An FCD domain-containing protein from Loktanella poses a mixed chemical problem. Its largely helical site sets hydrophobic side chains among lysines, arginines and acids, so an antibody must cover the greasy surface without stranding the neighbouring charges.

Target sequence: MQDIQSRVKQLKRPGLLVRAALFGVDEYRRSRDLQRLLPGLGSAAHGPVLIALLESERALEDERIAHQMAYSVARHIDLLTAIMAEHRDFEAVQRARALS

Starting antibody Fv: VH: EVQLLESGGGLVQPGGSLRLSCAASGFTVGDYEMSWVRQAPGKGLEWVSSIDEEGSGTYYADSVKGRFTISRDNSKNTLYLQMNSLRAEDTAVYYCARMYDGIFAEDKDGDVWGQGTTVTVSS VL: QAVLTQPASLSASPGASASLTCTLRSGIKVGKYLFYWYQQKPGSPPQYLLRYYSDSIKQQGSGVPSRFSGSKDASANAGILLISGLQSEDEADYYCMIRGLTPMVFGGGTKLTVL

A model of the two together, with the target as the first chain:
């Protein structure tokens, strides 16, 4: 079974979406942004949060490919930004555990 | 093996037209953002034009806007640059490039460049 | 006013390190951008080396030696290409590039000489 970090690393999206998402990574705040992106998700570790974000992002990608009118480019960018920021923090936690 | 091969360069008078081609192999051109980049003799790299993965988004440097048109033909797996109203300052080697669109992807998804085709605009 | 500024030339000795800077125009923050680096030898097309956004968001080009690495200097508002253990074949022109709403913006290039 593929681990969470591998799933994030295999994401491939249009360059404009990626560049826009990167622009927001430093400004991402879990307390402000996560509840908006994942309504109903409680407080959780980085792993479960990344799984939920990847599932929501996949749904947006399916909407984009199918050219659905409901597709929101702004929401898609926000999900990608959250994934990038949570991945950064997840790697930091994993490095800290390896050193202990 | 991923490769890009440009053709269609040559000598042309000011005001003339040329159509550059970039034949792709080892990948589907419609799956990637594709770009034209030029380099005047003894000068640096200058972005000219890009076309997005869907083909509807086209972008141009201010110096070529209104004169150059980027397009692609997915059935021939080929990118094009139609250059009209050519000027002496358009003299350069023109490179075709496949742009990388994944943040975390493995090393095989880096940018790929062709060998270039030379355009000379002179009386 | 250029968006990206690179020094025109840089010299360093074999075995030493070279730090190639790519400085963003005032008002454009280095932390927001993914920096791409290319090597070009005379008579050849540019070749992709690597890209760097952060230590967690970076990628080394296929076949590019690990002695090539990227970083950022926030105080200088610059992307950095570090080449350690310089070899004679590293003598080349080096370009940085960023992507934003404008699909590609290149620096002017640095000619690296290995003496």

Numbering is sequential along each chain, not by an antibody scheme. Structures and outcomes are computed rather than measured, with each substitution judged by its modelled interface.

## Light-chain Y33V

Light-chain Y33V is predicted to be harmful. The tyrosine, in CDR-L1, rests against target F23, whereas valine finds no lasting contact. The short side chain probably cannot reach the target ring, and Y33 stays.

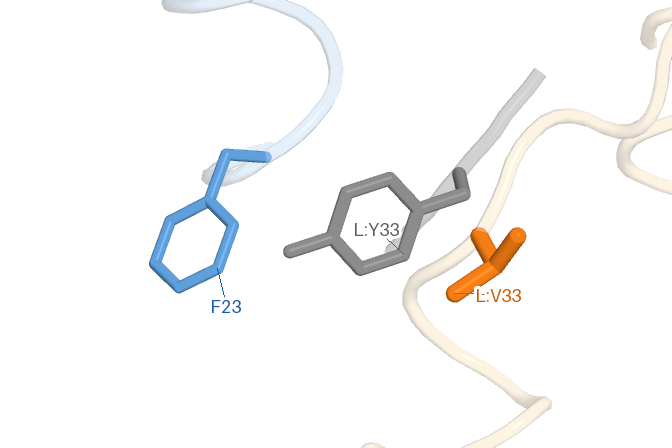
Light-chain Y33V beside target F23, with the old side chain gray, the new one orange and the target blue. Throughout, dashed lines are the polar contacts of just the one model drawn; the description keeps to bonds found in a majority of the models.

## Light-chain R99E

Light-chain R99E scores below the starting design. This CDR-L3 arginine lies against target R19 despite their shared positive charge. Glutamate offers the complementary charge, yet the candidate has no reliably predicted binding arrangement, so contacts cannot explain the loss. R99 stays.

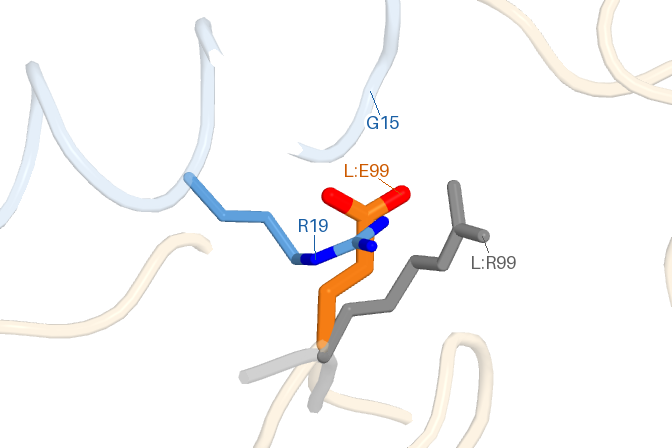
Light-chain R99E with target G15 and R19.

## Heavy-chain E53F

With heavy-chain E53F, the modelled interface deteriorates sharply. The CDR-H2 glutamate sits against target P14 and hydrogen-bonds to the backbone of G15. Phenylalanine is bulkier and cannot make that bond, a plausible cause, although the candidate's placement is uncertain. The starting design stands.

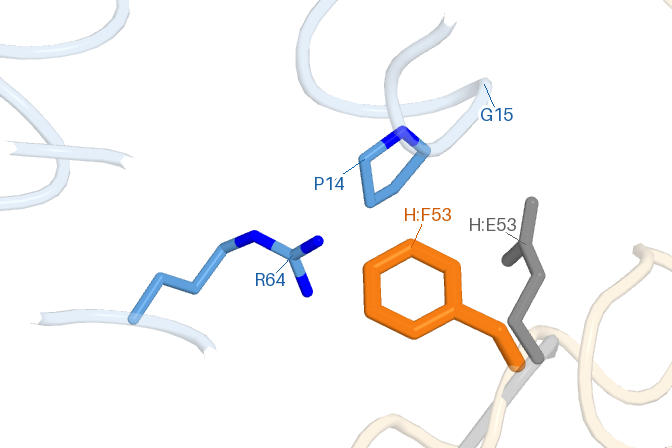
Heavy-chain E53F laid onto the earlier design's pose, with target P14, G15 and R64.

## Light-chain Y53K

Light-chain Y53K is expected to enhance affinity. In CDR-L2, the tyrosine touches target L22 and V25 and hydrogen-bonds to the L22 backbone. Lysine gives up that bond and the V25 contact, but stays against L22 and forms a salt bridge with target D26. Light-chain S56 also meets target R88.

Lysine seems suited to this border, with a hydrocarbon stem for the leucine and a charged tip for the acid. This candidate becomes the best design so far, and K53 is carried forward.

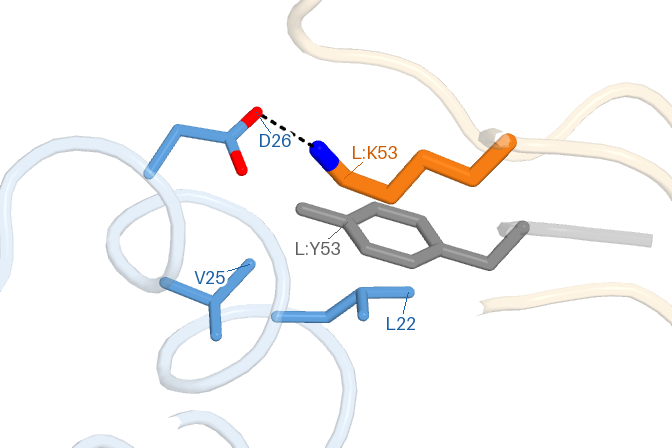
Light-chain Y53K with target L22, V25 and D26.

## Heavy-chain F104T

Heavy-chain F104T is predicted to be harmless, though no better than the best design so far. The CDR-H3 phenylalanine contacts target V8, K9, M84 and H87, and threonine retains all but M84. The large ring therefore appears dispensable, but the substitution is not kept.

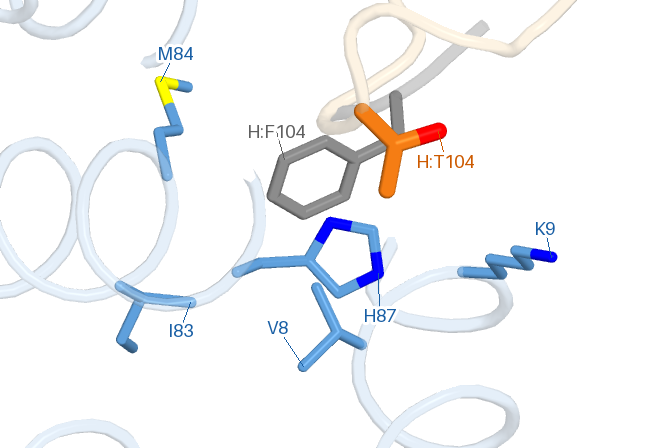
Heavy-chain F104T with target V8, K9, I83, M84 and H87.

## Light-chain R99Y

Light-chain R99Y scores about level with the best design so far. Tyrosine still leans on target R19 and removes the like-charge pairing, but the backbone of light-chain G100 loses its hydrogen bond to R19. The effects may cancel, and R99 remains.

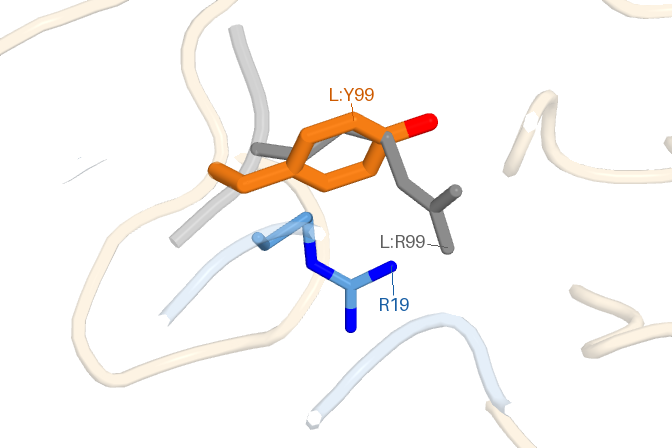
Light-chain R99Y beside target R19.

## Heavy-chain I103V

Heavy-chain I103V brings neither a predicted gain nor a loss. In the best design so far, this CDR-H3 isoleucine touches target L11, V18 and M84 and shares a backbone hydrogen bond with L11. Valine contacts target L22 instead, suggesting that the loop has more than one acceptable fit. It is not adopted.

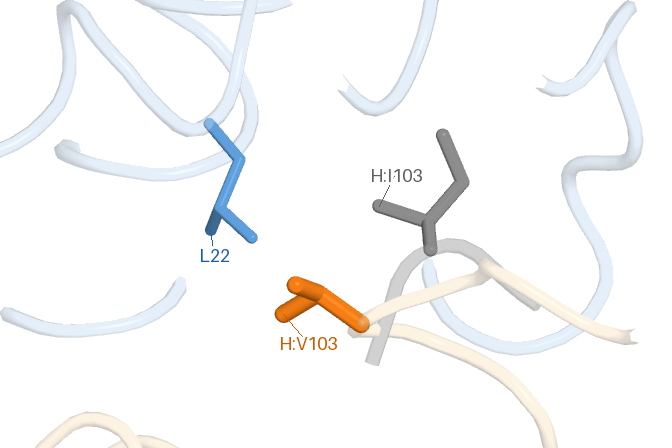
Heavy-chain I103V with target L22, the old binder laid onto the new pose.

## Heavy-chain I103D

Heavy-chain I103D is also predicted to be harmless. Aspartate gives up the isoleucine's contacts and only grazes target K12 and V18, while heavy-chain F104 picks up target L80. Tolerance of both valine and an acid suggests that the isoleucine contributes little, or that the loop compensates. I103 stays.

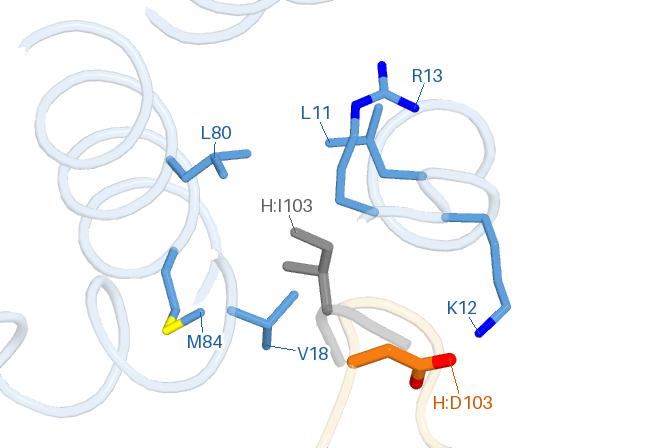
Heavy-chain I103D with target L11, K12, R13, V18, L80 and M84.

## Heavy-chain E33D

Heavy-chain E33D is expected to reduce affinity. The CDR-H1 glutamate forms a salt bridge with target R19, whereas aspartate, a methylene shorter, hydrogen-bonds to the target G15 backbone. Heavy-chain E53 loses its own bond to G15, and heavy-chain E54 ends up near the like charge of target E61. Reach appears to matter as well as charge, and E33 is retained.

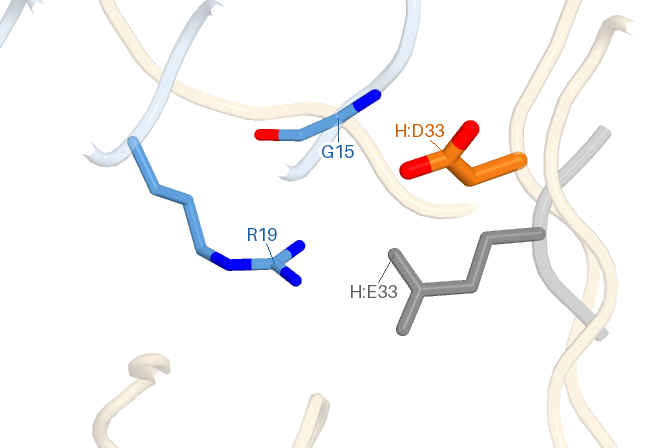
Heavy-chain E33D with target G15 and R19.

## Heavy-chain D101L

Heavy-chain D101L is a predicted loss. This CDR-H3 aspartate pairs with target K12 in the starting design, but in the best design so far it only brushes target R13, G15, V18 and R19. Leucine gains contact with K12 but has no charge. An acid may suit these basic surroundings even without a steady salt bridge, and D101 stays.

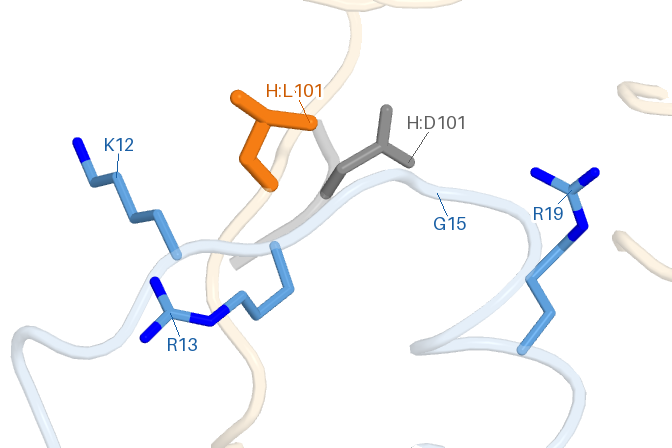
Heavy-chain D101L with target K12, R13, G15 and R19.

## Light-chain R99E with K53 present

Light-chain R99E, now alongside light-chain K53, scores below the best design so far. Glutamate keeps the contact with target R19 and turns the like-charge pairing into a salt bridge, but light-chain G100 loses its hydrogen bond to R19. Tyrosine loses that bond without penalty, so this alone cannot explain the result. Another acid may be unwelcome where heavy-chain E33 already engages R19. The substitution is dropped.

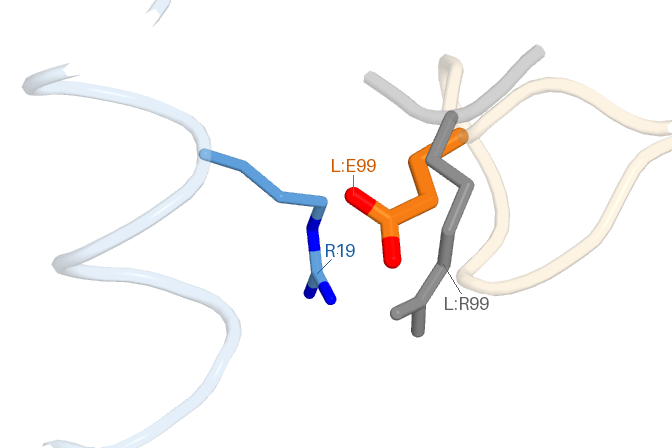
Light-chain R99E beside target R19.

## Heavy-chain Y59H

Heavy-chain Y59H leaves predicted affinity essentially unchanged. The CDR-H2 tyrosine only skims target L16, and histidine makes no persistent contact, as befits a peripheral position. Heavy-chain D101 gains a salt bridge with target R19, without evident net benefit. Y59 is retained.

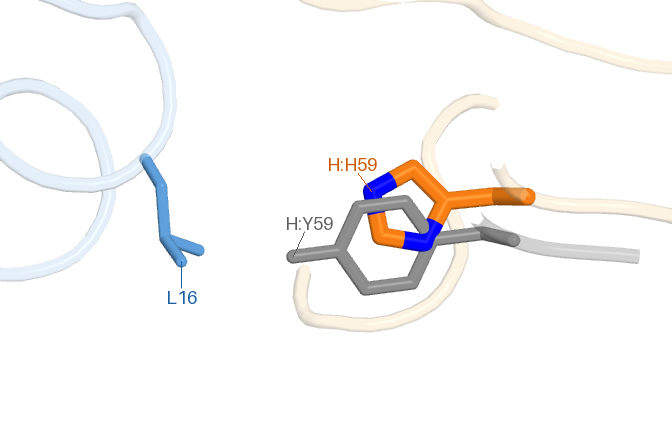
Heavy-chain Y59H beside target L16.

## Heavy-chain E33M

Heavy-chain E33M is predicted to be very harmful. Methionine has length but no charge to pair with target R19, and the complex can no longer be placed with confidence. Together with the aspartate result, this suggests that the position needs both reach and charge. Glutamate stays.

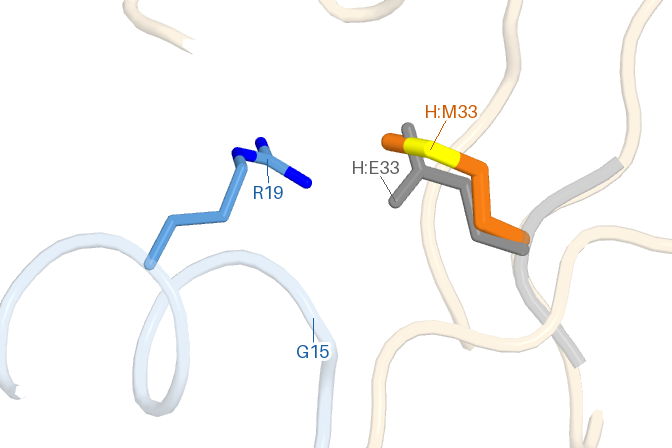
Heavy-chain E33M with target G15 and R19.

## Heavy-chain D101F

Heavy-chain D101F scores far below the best design so far. The aspartate's light contacts near target R13 and R19 give way to an unreliable model of the complex. As with leucine, losing the charge probably hurts, and the rigid ring may add crowding. D101 remains.

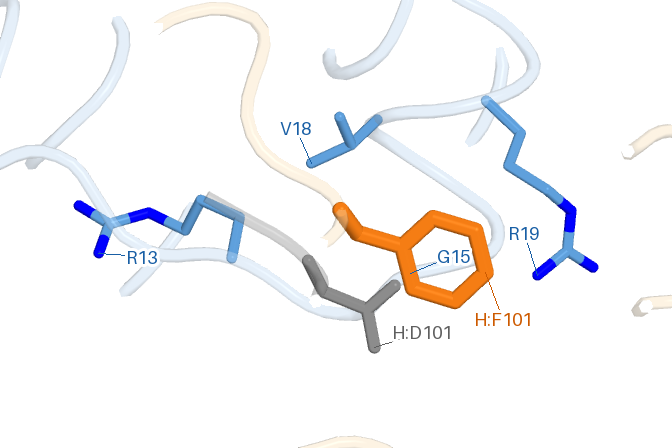
Heavy-chain D101F with target R13, G15, V18 and R19.

## Light-chain R99F

Light-chain R99F is predicted to be neutral. Like tyrosine, phenylalanine lies against target R19 without repelling it, while the light-chain G100 hydrogen bond disappears. The matching outcomes suggest that the tyrosine hydroxyl adds little. The substitution is not carried forward.

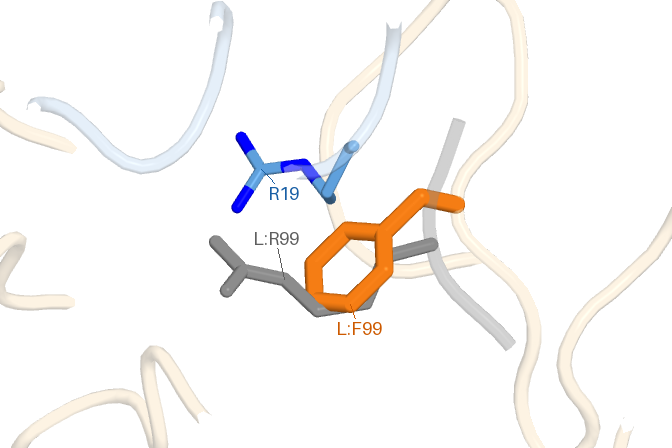
Light-chain R99F beside target R19.

## Heavy-chain G102W

With heavy-chain G102W, the modelled interface improves greatly. The CDR-H3 glycine scarcely reaches target L11 and V18. Tryptophan settles against both, adds target M84 and hydrogen-bonds to the backbone of target V8. Heavy-chain D101 now presses against target R19 and forms a salt bridge with it, while heavy-chain F104 loses contact with V8.

The indole probably fills a hydrophobic space that glycine leaves open. That seems a likelier source of the gain than the D101 salt bridge, which also appears with heavy-chain Y59H to no net effect. W102 is kept.

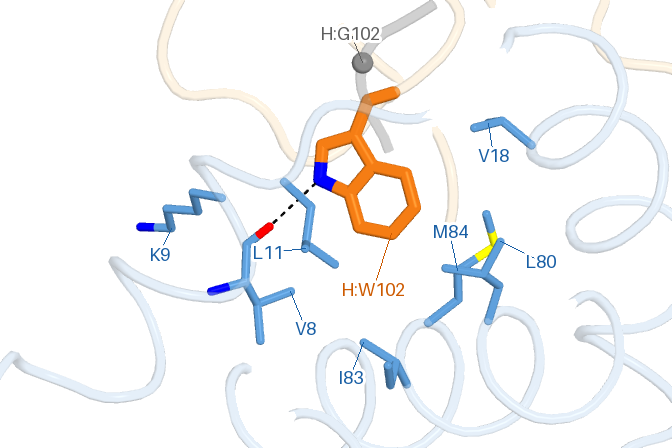
Heavy-chain G102W with target V8, K9, L11, V18, L80, I83 and M84.

## The resulting design

The best design overall combines light-chain Y53K with heavy-chain G102W. It scores far above the start, and its interface is confidently predicted.

Final sequence: VH: EVQLLESGGGLVQPGGSLRLSCAASGFTVGDYEMSWVRQAPGKGLEWVSSIDEEGSGTYYADSVKGRFTISRDNSKNTLYLQMNSLRAEDTAVYYCARMYDWIFAEDKDGDVWGQGTTVTVSS VL: QAVLTQPASLSASPGASASLTCTLRSGIKVGKYLFYWYQQKPGSPPQYLLRYKSDSIKQQGSGVPSRFSGSKDASANAGILLISGLQSEDEADYYCMIRGLTPMVFGGGTKLTVL

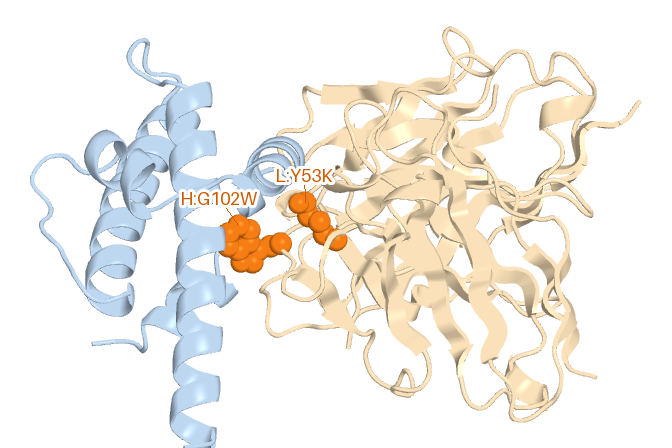
The whole final complex, with the target pale blue, the binder pale orange and the side chains that differ from the start as orange spheres.

## What the target wants

The predictions favor a large aromatic, tryptophan, at heavy-chain 102 against target L11, V18 and M84, and lysine at light-chain 53, spanning target L22 and D26. Light-chain Y33 is favored over a small side chain beside target F23.

Around target G15 and R19, they favor heavy-chain acids: E33 for its reach to R19, D101 for the basic surroundings and E53 for the G15 backbone. Further modelled salt bridges, not probed by substitution, join heavy-chain E54 to target R64, heavy-chain E106 to target K9 and light-chain K32 to target E27.

Heavy-chain 59, 103 and 104 tolerate the substitutions tried, and light-chain 99 accepts aromatics, at least before W102 is introduced. The predictions argue against hydrophobic replacements for heavy-chain E33, E53 or D101, against shortening E33, and against glutamate at light-chain 99, however attractive its salt bridge looks.